Reading a minibinder's interface with a Venturia inaequalis cell wall protein

A phenylalanine on one of the target's helices offers its aromatic ring to the binder, amid small alanines, a proline and a few charged side chains. The target is the antigenic cell wall galactomannoprotein of the fungus Venturia inaequalis, or possibly one domain of it. The binder is a 70-residue minibinder that meets it with two helices.

Target sequence: MRFSIFASLALVGTSLAAPSSSLQKRQEISNVDFVLDGYKGILKNSEQLITKITSMKSGDDVAAVLKEMSTLTADSTKITEKMIADINKTPGKMTVAAAFSVAKPSGDVAISTVTIIDDLVLKKDLFVKANVHTIVLEDLNKLYEESSKFVTAAKSKIPDQFVAAASPRFQQLLDSLKKGIDAFKV

Starting binder: QELTKKEKMRENMKEFLEMLKEDIRWLKKKLEEAEKNGGDSEKAEEYREQIKEHIKLYKETKEELKEMEQ

This is the structural model for those sequences.
Amino acid sequence: MRFSIFASLALVGTSLAAPSSSLQKRQEISNVDFVLDGYKGILKNSEQLITKITSMKSGDDVAAVLKEMSTLTADSTKITEKMIADINKTPGKMTVAAAFSVAKPSGDVAISTVTIIDDLVLKKDLFVKANVHTIVLEDLNKLYEESSKFVTAAKSKIPDQFVAAASPRFQQLLDSLKKGIDAFKV
Amino acid sequence: QELTKKEKMRENMKEFLEMLKEDIRWLKKKLEEAEKNGGDSEKAEEYREQIKEHIKLYKETKEELKEMEQ
Repeated sequence: MRFSIFASLALVGTSLAAPSSSLQKRQEISNVDFVLDGYKGILKNSEQLITKITSMKSGDDVAAVLKEMSTLTADSTKITEKMIADINKTPGKMTVAAAFSVAKPSGDVAISTVTIIDDLVLKKDLFVKANVHTIVLEDLNKLYEESSKFVTAAKSKIPDQFVAAASPRFQQLLDSLKKGIDAFKV
Repeated sequence: QELTKKEKMRENMKEFLEMLKEDIRWLKKKLEEAEKNGGDSEKAEEYREQIKEHIKLYKETKEELKEMEQ
């Protein structure tokens, strides 16, 4: 008999769902649309930001890019804060099926963040010459703080057998943001 | 519809398997770094356990996916 992450799927709709005093706080989360919708919004913002950063050619582009970056960072922060709040008030842990459905989108967010940071670092001198690199640093610190809070909240809702698989992706996200912060501390 | 949901579940599981392979590759690199840089034995042990858990999860997911095949 092998140990299986799918054992909980086999028990869905069985008498094992019988109530106990602690079951109300350990109900399973099968609807994760609020997380998927949040990731979709963040990915849309990331795509717009990547396009804007990669199109920078000179210092003439800096002010417009900075304004859009700060706007999209604020919007992504707001989305993240809403996801954290919704996660924290939703009792239980994700079902295995729900966990599978969020795995790729969460990885896409991590990869898009790595891309944004790498692109920002490539353009760092333009921000420094314009003397606005501290504004970029403030945005990155805010994203790091919010991402750290999100990682904590998300780990509390991921089925235990998936936490180890999710941890490298969370670390990739946080390490990338820290790399950007360190680069912009000039 | 139910067939669309089953197909989506299978797609999600396949993408999850690819994610686990990438994670194992990344973890092996982190383990090599931990062993090389003065032998941080606590970090190295953490990475070994994570690799073991990823391999176990990969095998279990792959077996379940085979049982779902048509």

Nothing here is measured in a laboratory: every structure is predicted, and every outcome is computed from such predictions.

That phenylalanine is the target's Phe100. At the start, the binder's Met9, Asn12, Met13, Phe16 and Thr61 gather around it. Farther along, the binder's Leu27 and His54 rest on target Pro168, and its Asp23 forms a salt bridge with target Arg169. Each round makes one or more substitutions in the best design so far, called the parent, and is judged against it.

1. What does aspartate in place of the binder's Glu60 do? Computed binding stays about level, and the parent is kept. On the second helix, Glu60 only grazes the target's Phe3, Ser4, Ile5 and Phe6. Aspartate carries the same charge on a shorter side chain and makes no lasting contact, so that light touch seems to contribute little.

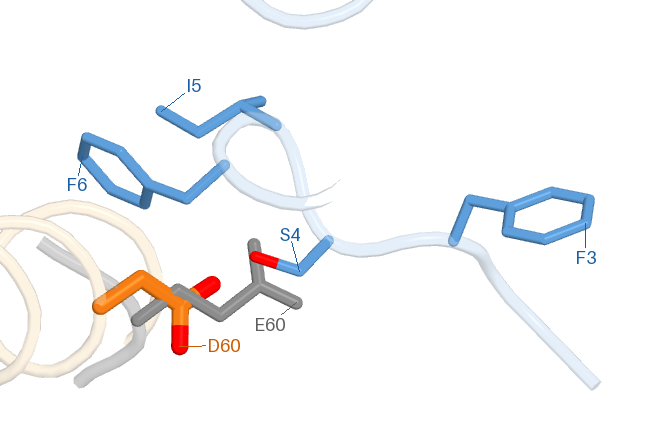
Aspartate in place of binder Glu60 near target Phe3, Ser4, Ile5 and Phe6, with the old side chain gray, the new one orange and the target's residues blue. Each close-up shows one of several predicted models, with close polar atoms joined by dashes; the text goes by what most predictions agree on, which may be fewer bonds.

2. How does the binder fare with proline in place of Lys5 and alanine in place of Glu64? The modelled interaction gets stronger, and both substitutions are carried forward. Position 5, early in the first helix, has no steady target contact with either residue. Glu64 lies against target Phe6, whereas alanine just brushes the target's Phe6 and Leu9, and binder Met13 also leaves Phe6. Removing a charge from an oily neighborhood may help, but the contacts show no clear cause, and neither substitution can be credited alone.

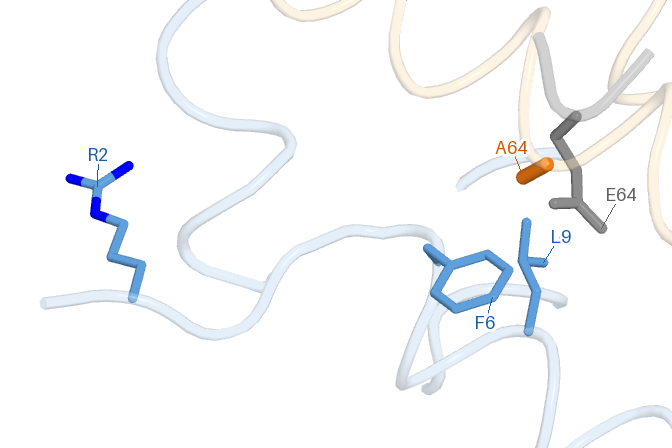
Alanine in place of binder Glu64, with target Arg2, Phe6 and Leu9.

3. What follows from asparagine in place of the binder's His54? Computed binding goes up sharply, and this design becomes the parent. The histidine ring, on the second helix, sits against target Ala165 and Pro168. The smaller asparagine instead hydrogen-bonds to the backbone of target Ala164, while binder Glu53 lets go of that alanine. The first helix gains packing too: Met19 on target Arg169, Leu20 on Ala165 and Asp23 on Pro168. A compact amide probably suits the exposed backbone here and lets both helices settle more snugly.

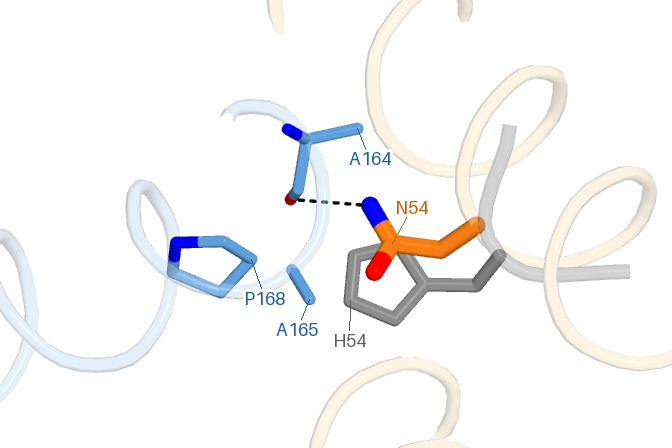
Asparagine in place of binder His54, with target Ala164, Ala165 and Pro168.

4. Does aspartate in place of the binder's Gly38 matter? The modelled interaction is essentially unchanged, so glycine stays. This position lies in the loop between the helices, where neither residue keeps contact with the target. The added charge apparently has no partner to attract or repel.

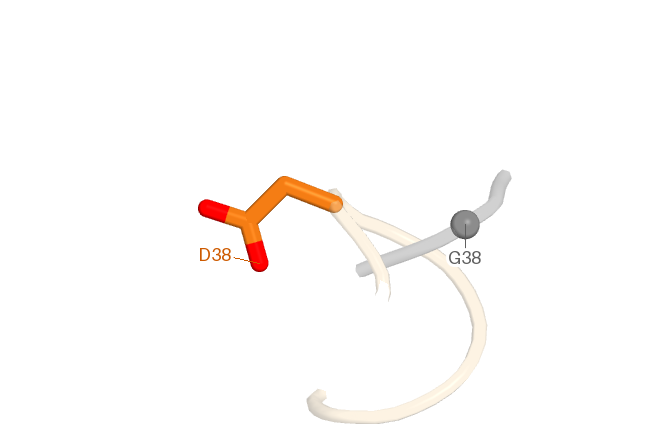
Aspartate in place of binder Gly38, with no target residue near enough to draw.

5. What about tyrosine in place of Leu57 with glutamine in place of Glu60, both on the binder's second helix? The pair is predicted to destabilize the complex and is dropped. Leu57 fits against target Ile5 and Ala165. Tyrosine keeps these, reaches Gln161 and Ala164, and hydrogen-bonds to the Gln161 backbone. Binder Gln60 settles on target Phe6, and binder Ala64 on target Leu9. However, the binder loses Asn54's backbone bond and Leu20's contact with target Ala165. The bulky ring may displace interactions worth more than those it adds, though its effect cannot be separated from glutamine's.

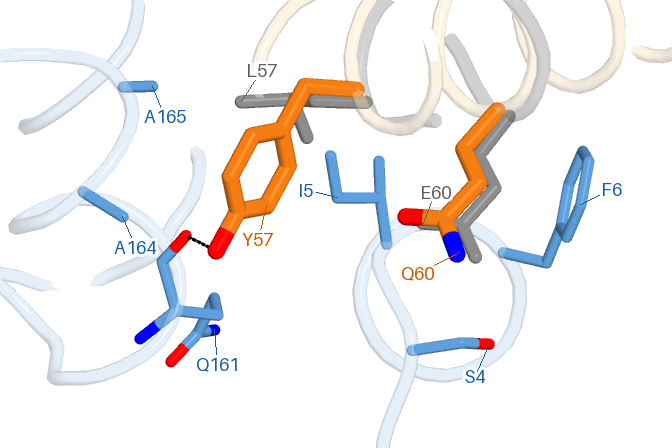
Tyrosine in place of binder Leu57 and glutamine in place of Glu60, with target Ser4, Ile5, Phe6, Gln161, Ala164 and Ala165.

6. How is histidine in place of the binder's Leu27 received? Computed binding falls steeply, and the parent stands. Leucine, on the first helix, presents a nonpolar surface to the ring of target Pro168. The variant cannot be placed on the target with confidence, so histidine's contacts are unknown. A flat, polar ring may fit the proline poorly or disturb the binder's own helix packing.

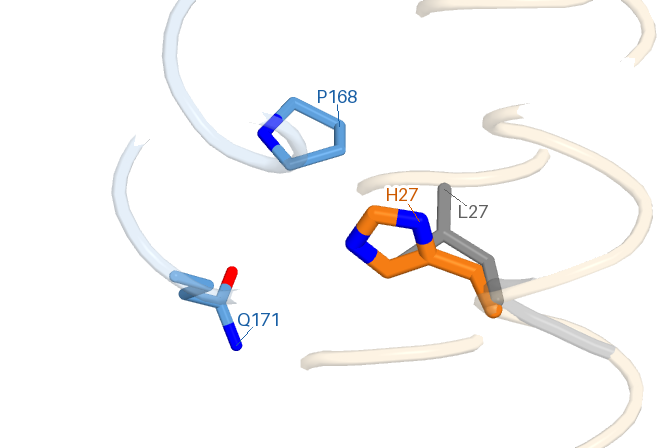
Histidine in place of binder Leu27, with the variant laid onto the parent's pose beside target Pro168 and Gln171.

7. What happens with serine in place of the binder's Asn54? The modelled interaction gets much weaker, and asparagine is retained. Serine barely reaches target Ala164, and the backbone hydrogen bond disappears. Binder Glu53 returns to that alanine, while binder Asp23 loses a hydrogen bond to target Gln172. Serine can donate a hydrogen bond but is probably too short to do so here, which suggests that being small and polar is not enough.

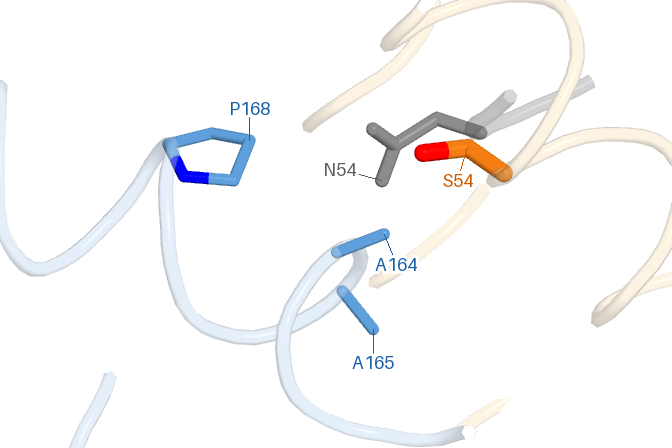
Serine in place of binder Asn54, with target Ala164, Ala165 and Pro168.

8. Does the binder respond to arginine in place of Lys30 together with aspartate in place of Glu60? Computed binding hardly moves, and neither is kept. Arginine, like lysine, only skims target Asp175, so the opposite charges form no steady salt bridge. Aspartate at 60 now rests on target Ile5 and Phe6, where glutamate brushes Ser4 and Ile5, but the extra contact brings no evident benefit.

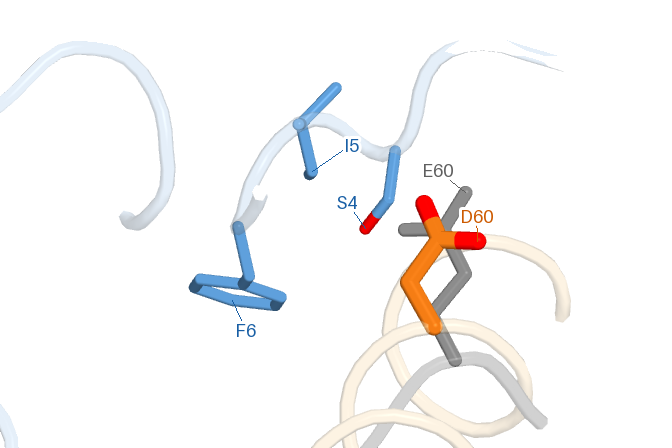
Aspartate in place of binder Glu60, with target Ser4, Ile5 and Phe6.

9. What comes of leucine in place of the binder's Lys6? The complex is predicted to be about as stable as before, and the parent remains. Neither side chain engages the target from this early part of the first helix. Added hydrophobic surface seems to earn nothing without a partner to cover it.

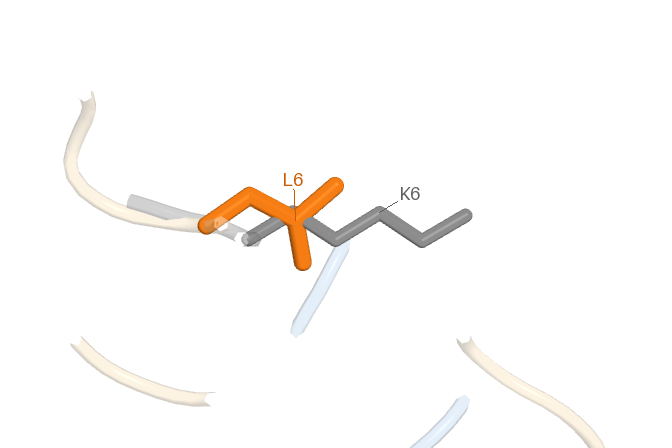
Leucine in place of binder Lys6, with no target residue within drawing range.

10. What is the effect of glutamate in place of the binder's Lys30? The modelled interaction holds roughly steady, and lysine stays. Reversing the charge ends the faint contact with target Asp175, and the hydrogen bond from binder Asp23 to target Gln172 also goes. Neither appears essential: a nearby opposite charge need not be a useful partner.

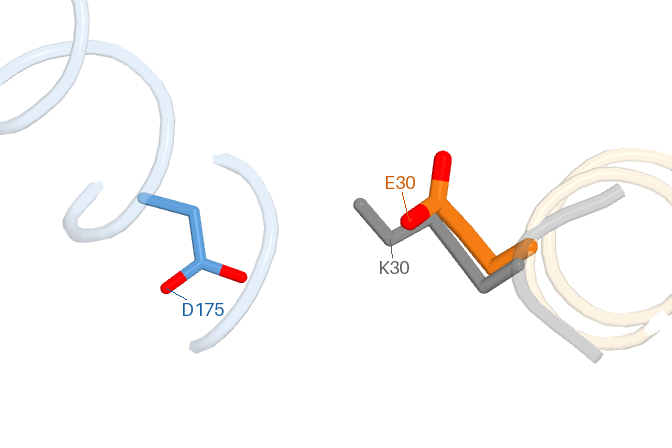
Glutamate in place of binder Lys30, with target Asp175.

11. How do aspartate in place of Asn54 and methionine in place of Leu57 affect the binder? They are predicted to destabilize the complex severely and are discarded. Methionine keeps leucine's contacts with target Ile5 and Ala165. Aspartate only grazes target Ala164, Ala165 and Pro168, without the backbone bond. Binder Leu20 leaves Ala165 and binder Asp23 leaves Pro168 and Gln172, although binder Ala64 gains target Leu9. Aspartate resembles asparagine in shape, but its charged form cannot donate a hydrogen bond to a backbone carbonyl. That makes it the likelier cause, without clearing methionine.

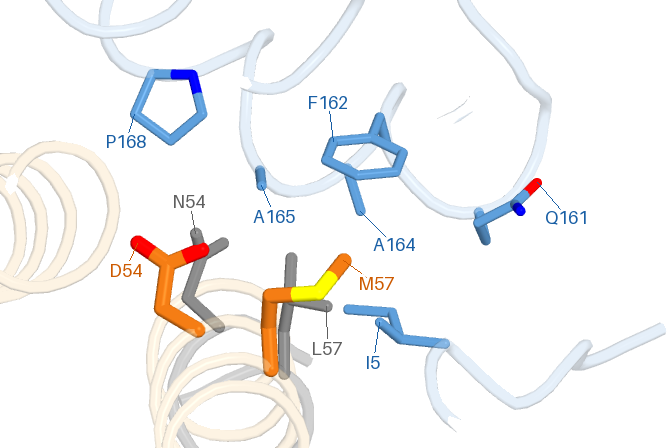
Methionine in place of binder Leu57 and aspartate in place of Asn54, with target Ile5, Gln161, Phe162, Ala164, Ala165 and Pro168.

12. And lysine in place of the binder's Leu57? Computed binding is about the same, so the parent is unchanged. Lysine gives up leucine's packing on target Ile5 and Ala165, but lies along Phe162 and hydrogen-bonds to the backbone of Gln161. Its flexible carbon chain and terminal amine seem to make an even trade. Unlike the tyrosine variant, this one preserves binder Asn54's bond.

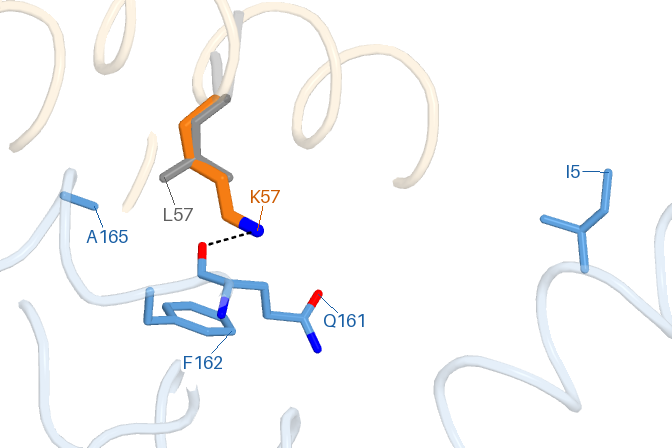
Lysine in place of binder Leu57, with target Ile5, Gln161, Phe162 and Ala165.

13. What does leucine in place of the binder's Met13 bring? The modelled interaction gets weaker, and methionine is kept. In this parent, Met13 touches the target's Leu9 and Phe100, whereas the shorter, branched leucine touches only Phe100. Farther along the first helix, Glu22 loses its salt bridge to target Arg169, and Asp23 loses its packing on Arg169 and its bond to Gln172. Methionine's reach and flexibility may help seat the whole helix.

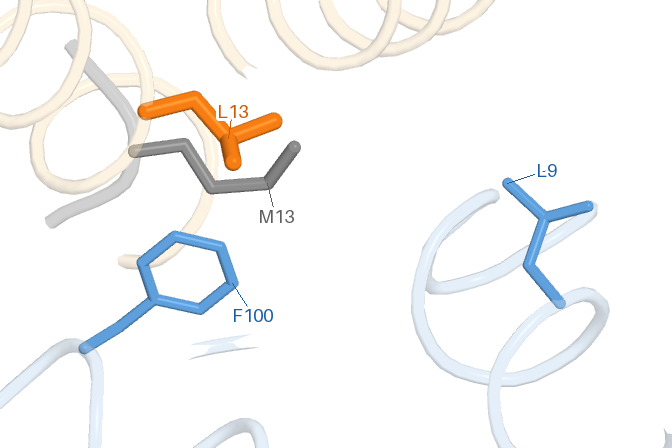
Leucine in place of binder Met13, with target Leu9 and Phe100.

14. What about leucine in place of the binder's Met9, one turn earlier? This substitution is predicted to stabilize the complex and passes into the new parent. Methionine spreads across the target's Leu9, Val12, Ala97 and Phe100. Leucine keeps to Ala97 and Phe100, while binder Glu60 comes to rest on target Ile5. The contacts alone do not explain the gain. Leucine may fit this nonpolar spot more neatly, with less flexibility to lose on binding.

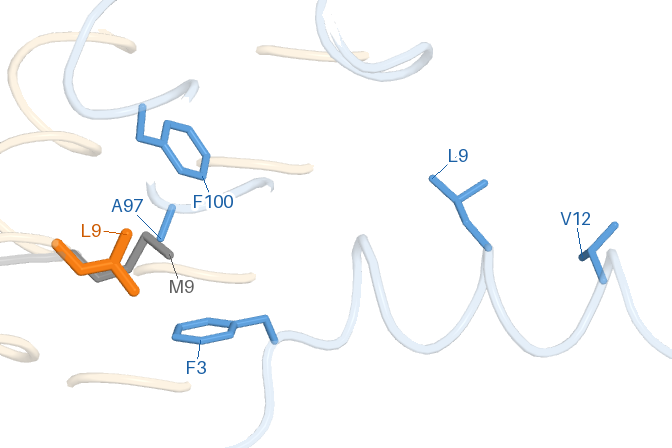
Leucine in place of binder Met9, with target Phe3, Leu9, Val12, Ala97 and Phe100.

15. Does valine in place of the binder's Thr61 make a difference? Computed binding shows no real change, and threonine stays. Valine swaps a hydroxyl for a methyl, keeping the contact with target Phe100 and adding Phe6. Meanwhile, binder Glu22's salt bridge and Asp23's packing with target Arg169 are lost. These changes may offset each other, or each may simply matter little.

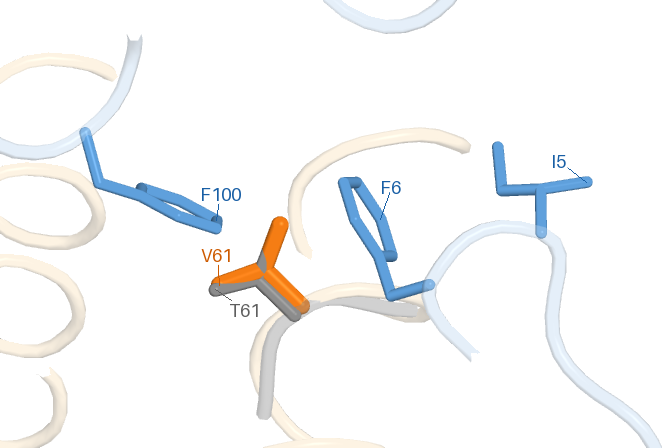
Valine in place of binder Thr61, with target Ile5, Phe6 and Phe100.

16. How does the binder's first helix take tryptophan in place of Phe16 and leucine in place of Trp26? The modelled interaction becomes far weaker, and both are set aside. In the parent, Phe16 nestles among target Phe100, Ala103, Phe162 and Ala165, while Trp26 covers Pro168, Gln171 and Gln172. The variant has no reliable bound arrangement to inspect. A larger ring could crowd the first site and a smaller side chain could uncover the second; either or both may be responsible.

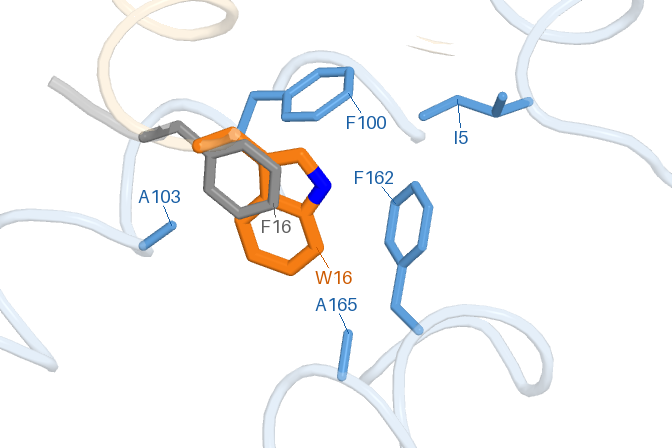
Tryptophan in place of binder Phe16, with target Ile5, Phe100, Ala103, Phe162 and Ala165.

17. What changes with isoleucine in place of the binder's Met68? The predicted stability of the complex stays much the same, and the parent is retained. Methionine, near the end of the second helix, has no regular target contact. Isoleucine reaches target Leu9, and the binder's own Leu9 picks up target Val12. Extra packing at this edge appears to add little.

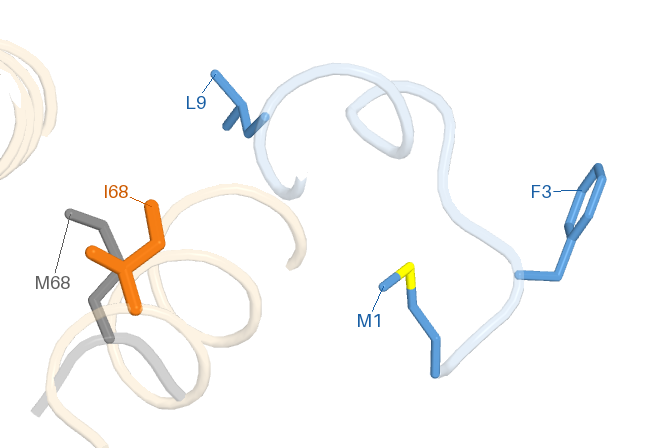
Isoleucine in place of binder Met68, with target Met1, Phe3 and Leu9.

18. What results from aspartate in place of the binder's Leu9? Computed binding goes down heavily, so leucine stays. Where leucine lies against target Ala97 and Phe100, aspartate scarcely reaches Ala97 and loses the ring altogether. A short, charged group probably leaves this nonpolar patch poorly covered, whereas both methionine and leucine can pack against it.

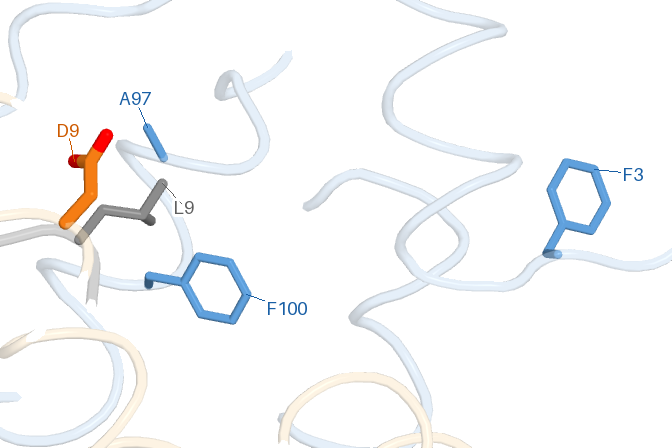
Aspartate in place of binder Leu9, with target Phe3, Ala97 and Phe100.

The best design overall comes from round 14, with proline in place of Lys5, leucine in place of Met9, asparagine in place of His54 and alanine in place of Glu64. Its modelled interaction is much stronger than the starting binder's, and its interface is predicted with confidence, though real binding remains untested.

Final binder: QELTPKEKLRENMKEFLEMLKEDIRWLKKKLEEAEKNGGDSEKAEEYREQIKENIKLYKETKEALKEMEQ

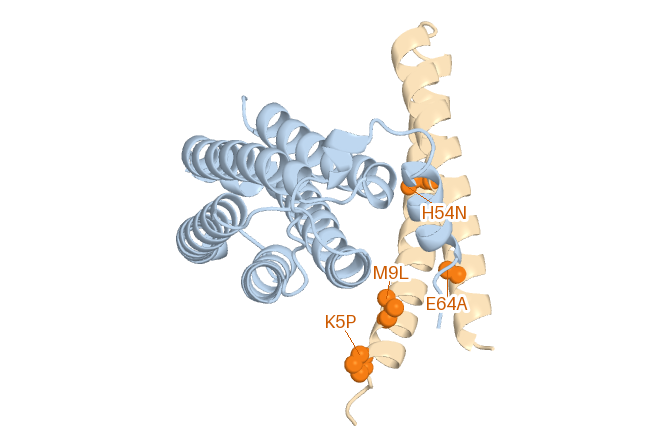
The whole final complex, with the target pale blue, the binder pale orange and the side chains that differ from the start as orange spheres.

Around the target's Phe100, the predictions favor well-fitted nonpolar side chains: leucine at binder position 9 and methionine at 13, with Phe16 reaching toward target Phe162. At the target's Ala164 backbone, they favor a neutral amide of the right length, with asparagine at binder position 54 far ahead of histidine or serine. Over target Pro168 they favor Leu27, accompanied by Trp26, although Trp26 and Phe16 are only ever changed together. The binder's Glu22 and Asp23 supply acidic partners for target Arg169, but their individual worth is untested.

There is more freedom at binder positions 6, 30, 38, 60 and 68, and lysine at 57 or valine at 61 is tolerated. The predictions argue against aspartate at 9, leucine at 13 and histidine at 27, and, less directly, against aspartate at 54 or a bulky ring at 57. Above all, they favor covering the target's Phe100 and Pro168 while keeping the hydrogen bond to its Ala164 backbone, and they give little reward for extra contacts at the rim.